Substitutions in a minibinder against a Rhodospirillales acyl-CoA thioesterase

The target was an acyl-CoA thioesterase from Rhodospirillales.

Target sequence: MGLLEWSRLKLRVLPTDLDINFHMNNGRYLTLIDLCRMDMFLRTGLLRLMLKYRWAPAISSLTMEFRKPLKLFQRYTLRSRIVRWDRRLVFSEHEFVVGTRVIARGTSNTCLVGRNGIVVPPAQIVKLLGWRAEAPGQSTK

Starting binder sequence: DDELRPFLRHFLRGFSPREADALFADPAIRNAKVGESYTLPESETFAGGYFDAVATKYRDDDDEPVYRITLSLSEKALRLLERLRQ

The two are predicted to dock like this:
């Protein structure tokens, strides 16, 4: 799977996901994004590097935008992709999709922290994984 | 440094599901109206005081309500993180 490709989880709202209003709890969206991030890290090969070198993926920023609630048993797709990186951060986007509509959207910025608390530059990851695409939004010329 | 270790332990722990649920249970966020923006106080801090949370409601170009929540490192956390890079 290419780094900039969508990683998808097809899911259904379960009773344990609900708040008292019978909609998916807004905090649950964050935990689901973490799950999808780990799946994305696995499919891109980044999770293997994190385990090998003991890098921890810490969130430095997270934004969520909610448009429509998810209701009990509603089927949805949670999709995530890495969209760019800079000297310190990996930038990802996340979408909760029902049919063709994005009903909730998030972004997350991940800082990789290695031994002794040293921040791991994403360029090191690109080199180790042989990522084929250049970072989007970075002027390569 | 005595400040760096507690920060690193908390930063690497990440968000618990309970912290996330508590943030969205806050009445100011649940009851926010279109055009309103709320910043949660640092003293009741999400994630040990290392994160700030800002909630905003607005209407998009299709006149549909959008609730936006942004979590970002606090000034304290940013200073500590800068020290890790030397």
């Amino acid at each position: 799977m290419g780094l900039l490709e969508w990683s998808r989880l097809k899911l259904r709202v379960l009773p344990t996901d609900l708040d008292i209003n019978f909609h998916m709890n807004n905090g649950r969206y964050l935990t689901l994004i973490d799950l999808c991030r780990m799946d994305m890290f696995l499919r891109t090969g980044l999770l293997r590097l994190m385990l090998k070198y003991r890098w921890a993926p810490a969130i430095s920023s997270l934004t969520m935008e909610f448009r429509k609630p998810l209701k009990l048993f509603q089927r949805y797709t949670l999709r995530s992709r890495i969209v760019r990186w800079d000297r310190r951060l990996v930038f990802s986007e996340h979408e909760f999709v029902v049919g063709t509509r994005v009903i909730a959207r998030g972004t997350s910025n991940t800082c990789l922290v290695g031994r002794n608390g040293i921040v791991v530059p994403p360029a090191q990851i690109v080199k180790l994984l042989g990522w084929r695409a250049e970072a989007p939004g970075q002027s390569t010329k | 440094d005595d400040e760096l270790r507690p920060f690193l332990r908390h930063f690497l722990r990440g968000f618990s599901p309970r912290e996330a649920d508590a943030l969205f249970a806050d009445p100011a966020i649940r009851n926010a109206k279109v055009g309103e923006s709320y910043t949660l106080p640092e003293s009741e801090t999400f994630a040990g005081g290392y994160f700030d949370a800002v909630a905003t409601k607005y209407r998009d170009d299709d006149d549909e309500p959008v609730y936006r929540i942004t979590l970002s490192l606090s000034e304290k956390a940013l200073r500590l993180l800068e020290r890790l890079r030397q």

All structures and effects on binding described here were computed rather than measured, and they may be mistaken.

1. R68->H decreased the predicted affinity relative to the starting design. In the binder's third strand, R68 had lain across target T63 and E65 and formed a salt bridge with the glutamate. Histidine, shorter and mostly uncharged, still touched both but gave up the bridge, while binder T70 lost its hydrogen bond to target T63. These polar losses probably explained the result, and the starting design remained the running best.

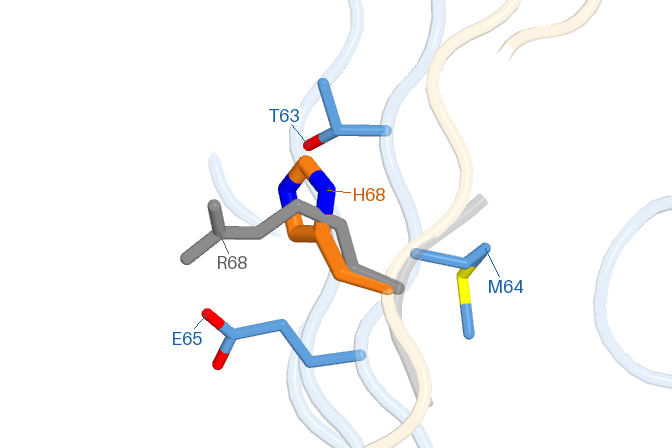
R68->H beside target T63, M64 and E65, with the old side chain in gray, the new one in orange and target residues in blue. Only one of the repeated predictions is pictured each time, with dashes for its possible hydrogen bonds; some don't hold up in repeat predictions, and the text doesn't count them.

2. L12->K had a positive predicted effect. Leucine, in the binder's first helix, had rested against target A56 and V113. Lysine kept both contacts and added a hydrogen bond to the backbone of target G114. Its long hydrocarbon stem could apparently stand in for leucine while the amino group reached a polar partner. This design became the running best.

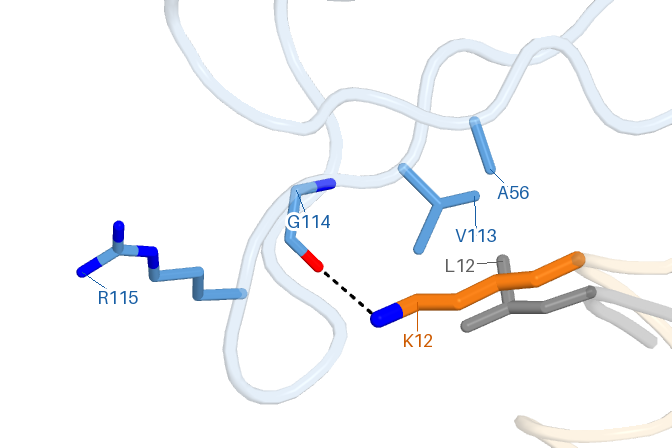
L12->K with target A56, V113, G114 and R115.

3. With Y67->I, predicted affinity decreased. Binder Y67, in the third strand, had both paired its backbone with target F66 and leaned on that residue. Isoleucine preserved the backbone pairing alone, which suggested that the broad aromatic ring had contributed something a smaller, branched side chain could not. Tyrosine was retained.

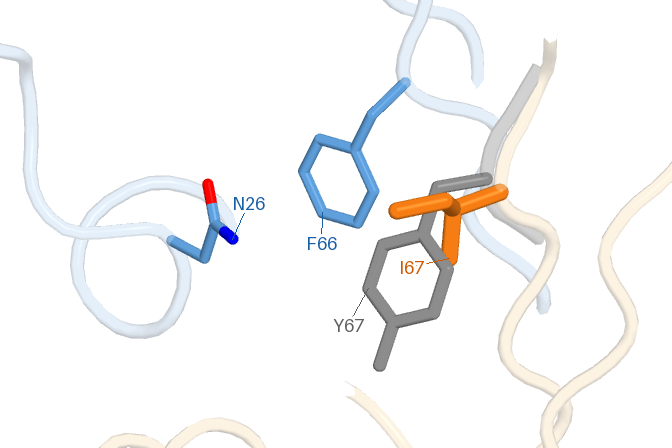
Y67->I with target N26 and F66.

4. R85->P/Q86->N increased the predicted affinity. In the binder's C-terminal tail, R85 had only grazed target R88 and V119, and Q86 had made no lasting contact. Proline settled against target I118 and formed a backbone hydrogen bond with V119, while asparagine hydrogen-bonded to target R88. Elsewhere, binder F11 and F51 gained contact with target S60 and the backbone of binder L81 bonded to R88, although K12 lost its bond to target G114. Stiffening the tail and removing a positive charge near R88 may both have helped, but neither substitution was tested alone. The pair was carried into the running best.

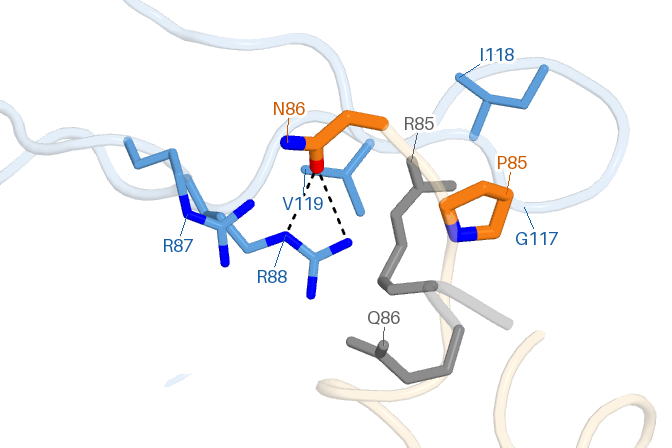
R85->P/Q86->N with target R87, R88, G117, I118 and V119.

5. E82->L left the predicted affinity essentially unchanged. Glutamate and leucine alike, in the binder's fourth helix, only brushed target R88, so there was no steady salt bridge to lose. The hydrogen bonds from binder L81 and N86 to R88 disappeared at no evident cost, hinting that they mattered little. The substitution was not kept.

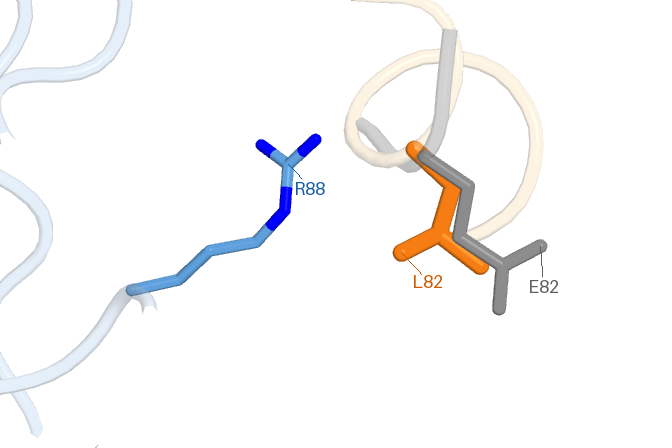
E82->L with target R88.

6. The predicted effect of L71->I was neutral. Binder L71, in the third strand, had touched target L62, paired with its backbone and made a backbone hydrogen bond to target S61. Isoleucine kept only the pairing, while neighboring binder S72 came into contact with S61. That pairing, together with an aliphatic side chain of the same size, seemed to be enough. Leucine stayed.

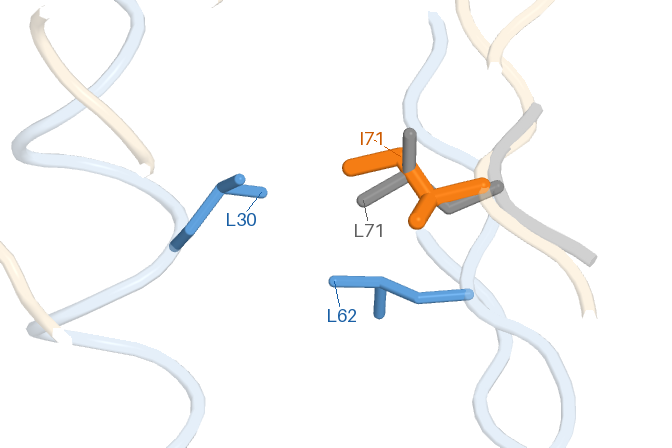
L71->I with target L30 and L62.

7. T70->E made no appreciable difference to predicted affinity. Threonine, in the same binder strand, had hydrogen-bonded to target T63, whereas glutamate simply lay against it. The bond thus looked replaceable, which also pointed to the salt bridge as the more important loss in step 1. The running best was unchanged.

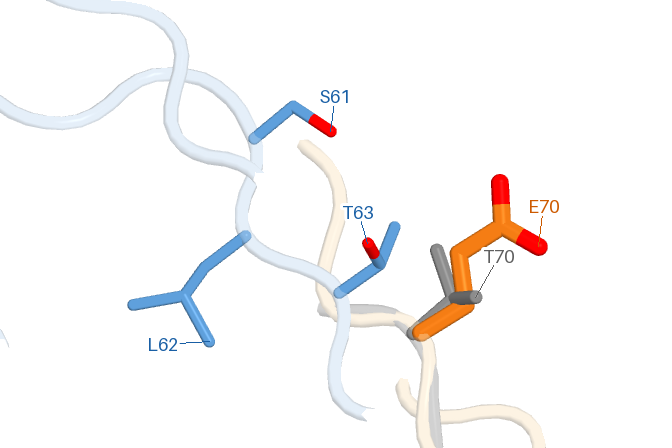
T70->E with target S61, L62 and T63.

8. For E82->D/N86->Q, predicted affinity held about level. Binder D82 formed a salt bridge with target R88, which glutamate had hardly reached. Q86 exchanged asparagine's bond to R88 for hydrogen bonds with target R87 and contact with V119 and P121. Binder E64 also gained a salt bridge with target K68, but the backbones of binder L81 and L84 lost their bonds to R88. The gains and losses may have canceled, or these polar contacts may each have been worth little. Neither substitution was adopted.

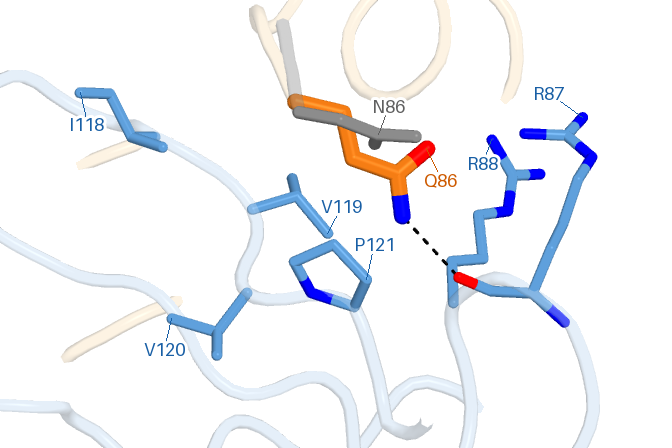
N86->Q with target R87, R88, I118, V119, V120 and P121.

9. Y58->R/E82->D had a negative predicted effect. In the binder's second strand, Y58 had hydrogen-bonded to target E65. Arginine made a salt bridge there but also brought its positive charge close to target R67. Binder D82 again bridged to target R88, while binder L81, L84 and N86 lost their hydrogen bonds to it. Because E82->D had been tolerated in step 8, repulsion between R58 and R67 was a plausible cause, though the different pairings left this unproven. The pair was discarded.

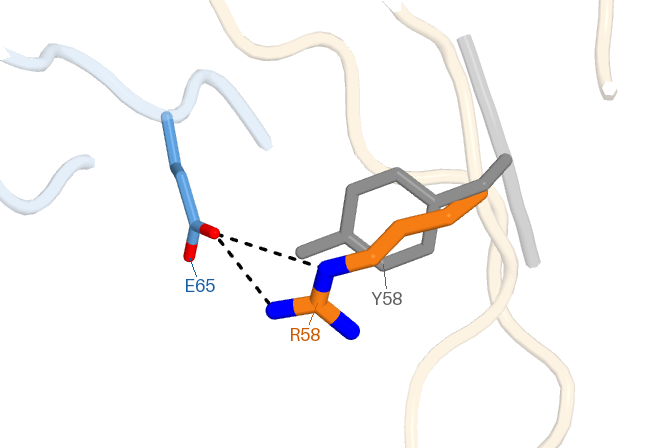
Y58->R with target E65.

10. Predicted affinity increased with A20->F. Alanine, in the binder's second helix, had touched target G27 and L30; phenylalanine reached N26, L30 and M64. Its surroundings shifted as well. Binder F15 met target L62, binder P17 met target G27, and binder D21 bonded to the G27 backbone, while binder F24 withdrew from G27 and L30 and binder L71 eased off L62. The ring probably filled a largely hydrophobic space between the target's helix and strand that a methyl group could not. F20 joined the running best.

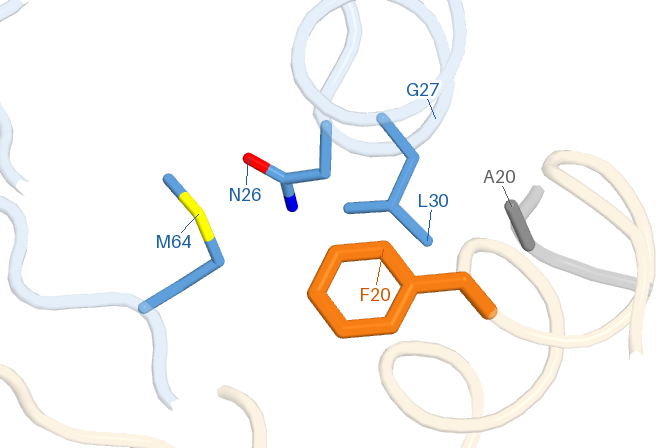
A20->F with target N26, G27, L30 and M64.

11. D21->N was neutral in its predicted effect. From the binder's second helix, aspartate and asparagine made the same hydrogen bonds, to target N25 and the backbone of G27. The position appeared to call for a short polar group, with or without a charge. Aspartate was left in place.

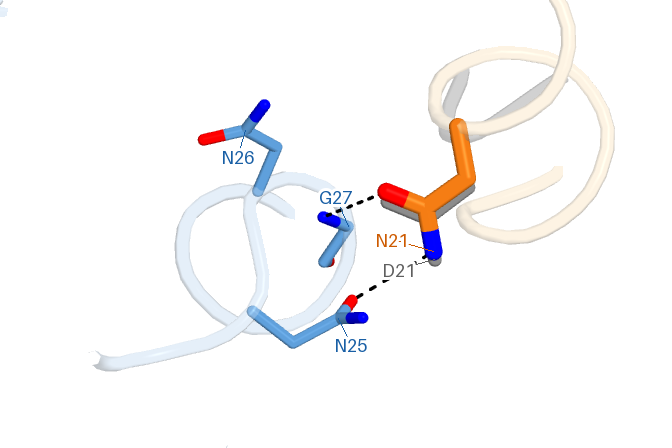
D21->N with target N25, N26 and G27.

12. After Y58->F, the predicted affinity was much as before. Removing the hydroxyl from this binder residue abolished the hydrogen bond to target E65 and left the ring only just in contact. The bond was apparently dispensable, so its loss was an unlikely explanation for step 9. The running best kept its tyrosine.

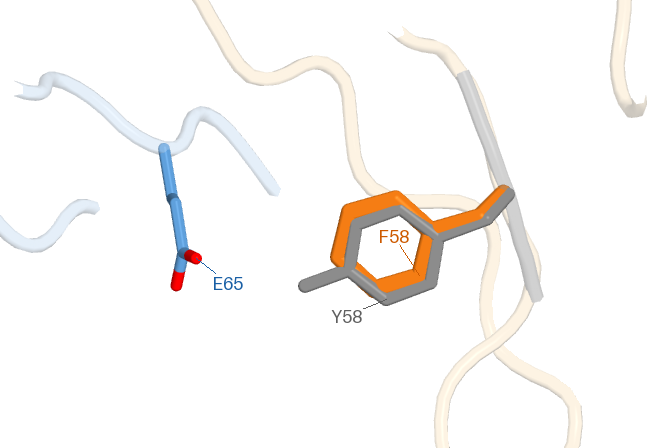
Y58->F with target E65.

13. L71->F decreased the predicted affinity. Phenylalanine kept the binder's backbone bonds to target S61 and L62 and restored closer contact with L62. Binder F20 also gained contact with L62, and binder F24 with target L30 and F66. However, binder F15 lost its hold on L30 and L62, and binder P17 left target G27. Since isoleucine had been tolerated here, the bulkier ring may have crowded the hydrophobic cluster and displaced useful neighbors. It was not carried forward.

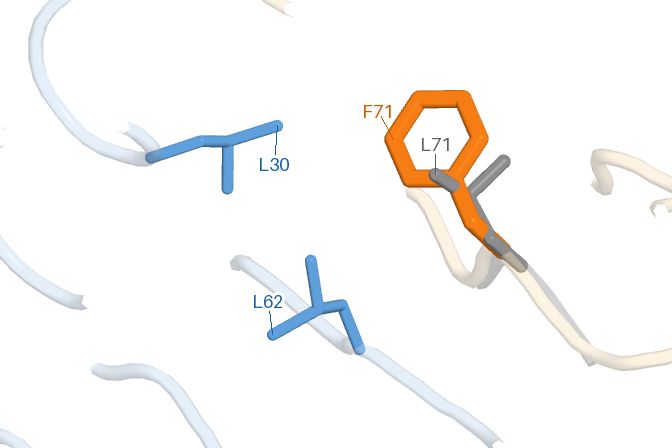
L71->F with target L30 and L62.

14. L81->F brought no real change in predicted affinity. Leucine, in the binder's fourth helix, had made only glancing contact with target R88, C111 and V119. Phenylalanine sat more firmly against R88 and C111 and made a backbone hydrogen bond to R88. The contacts did not explain why this closer fit brought no benefit, and leucine remained.

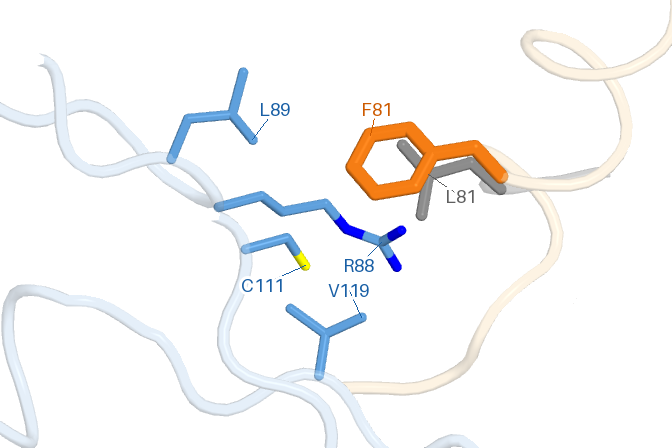
L81->F with target R88, L89, C111 and V119.

15. The predicted effect of F24->R was negative. Phenylalanine, in the binder's second helix, had lain against target N26. Arginine kept that contact and added a salt bridge with target D19, so the contacts alone did not account for the outcome. Possibly a flexible, charged side chain was a poor replacement for a nonpolar ring bordering the hydrophobic cluster. F24 was retained.

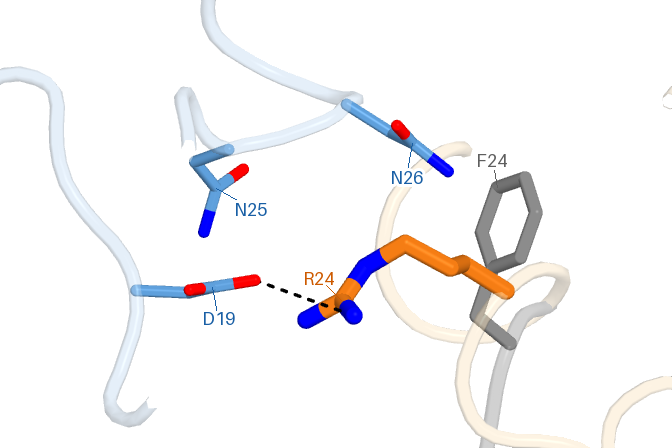
F24->R with target D19, N25 and N26.

16. With D63->G, predicted affinity stayed about the same. This position in the binder's third strand made no sustained contact with the target as either aspartate or glycine, so there was presumably little at the interface to gain or lose. The running best stood.

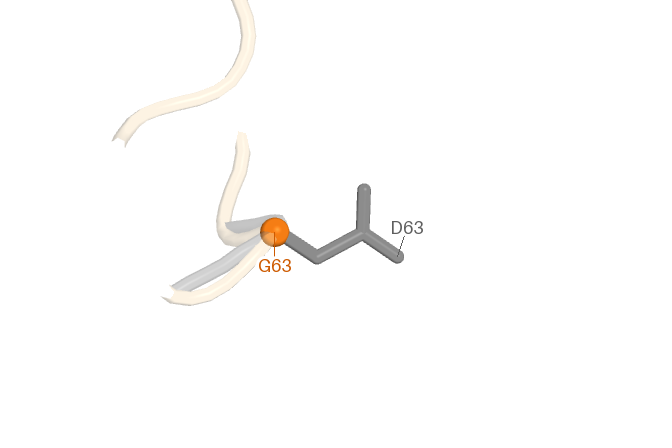
D63->G, with no target residue near enough to be drawn.

17. L71->I, now in the design carrying F20, again had a neutral predicted effect. As in step 6, the binder lost its backbone hydrogen bond to target S61 but stayed paired with L62. Set against step 13, this suggested that size mattered more here than where the side chain branched. Leucine was kept.

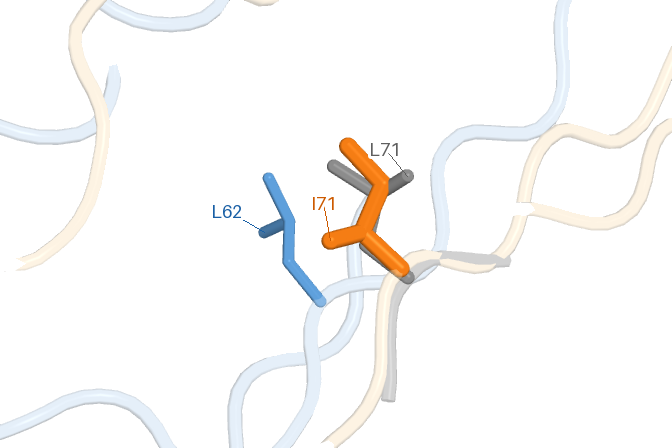
L71->I with target L62.

18. S72->Q did not noticeably shift the predicted affinity. Serine, in the binder's third strand, had skimmed target S60 and S61. The longer glutamine rested on S61 but found no hydrogen-bond partner on the target, and the added contact was probably too modest to matter. It was not adopted.

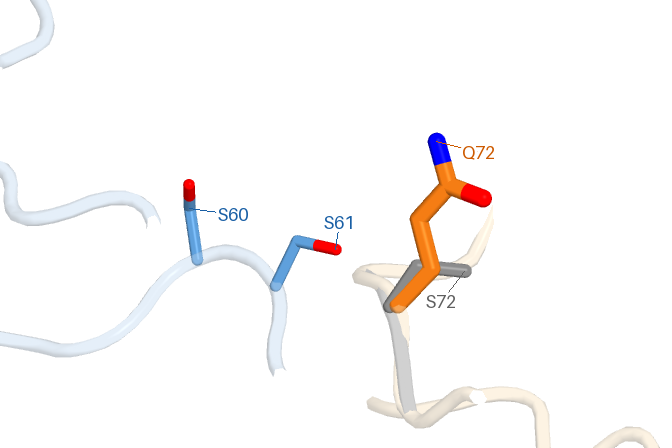
S72->Q with target S60 and S61.

19. F24->Y/L73->I caused a large decrease in predicted affinity. Binder Y24 touched target N26 just as phenylalanine had. In the third strand, binder I73 kept the backbone pairing with target S60 but lost leucine's close fit against it. New contacts from binder F51 to target I59 and from binder L84 to target G117 did not compensate. A polar group at position 24 may have been unwelcome, as in step 15, or branching near the backbone at 73 may have spoiled the fit. The two could not be separated, and the contacts hardly explained so large a drop. Both were discarded.

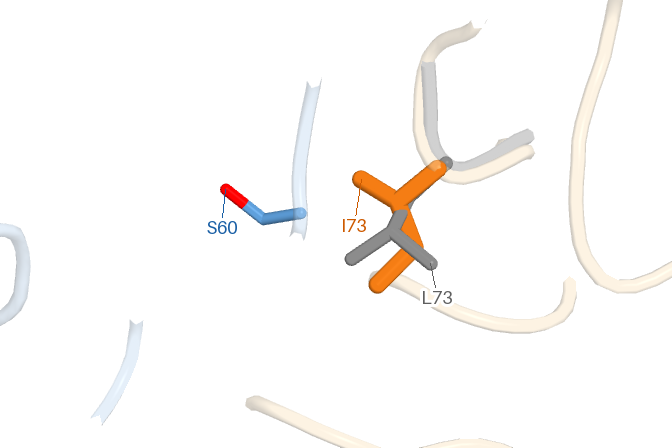
L73->I with target S60.

The best design overall was the one from step 10, carrying L12->K/A20->F/R85->P/Q86->N. Its predicted affinity was far higher than that of the starting design, and its interface was modeled with confidence.

Final binder sequence: DDELRPFLRHFKRGFSPREFDALFADPAIRNAKVGESYTLPESETFAGGYFDAVATKYRDDDDEPVYRITLSLSEKALRLLERLPN

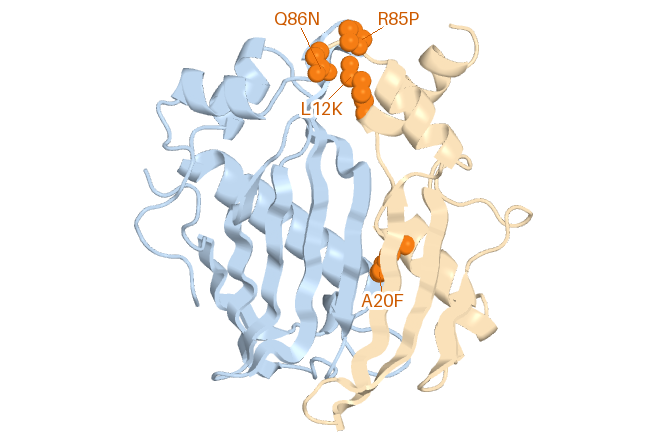
The final complex, with the target in pale blue, the binder in pale orange and side chains that differ from the start as orange spheres.

Against this target, the predictions favored a strand-to-strand interface, with the backbones of binder Y67, I69, L71 and L73 paired to target F66, M64, L62 and S60. Along that strand they preferred an aromatic ring at 67 against target F66, arginine at 68 bridging to target E65, and leucine or isoleucine at 71. Beside it, they favored a large hydrophobic residue at binder position 20, reaching target L30 and M64 and flanked by F15 and F24. Binder F11 covered target A58, C111 and V113, and lysine was preferred to leucine at 12, although its hydrogen bond to target G114 did not persist. In the tail, P85 and N86 were favored as a pair, with the proline lying along target G117, I118 and V119.

The predictions argued against histidine at binder position 68, isoleucine at 67, phenylalanine at 71 and arginine at 24. Arginine at 58, near target R67, and the F24->Y/L73->I combination were also best avoided, though individual blame was uncertain. Binder positions 21, 63, 70, 72, 81 and 82 tolerated the substitutions tried, and 58 accepted phenylalanine. Additional salt bridges were no guarantee of higher predicted affinity, which seemed to depend more on filling the hydrophobic space without crowding it.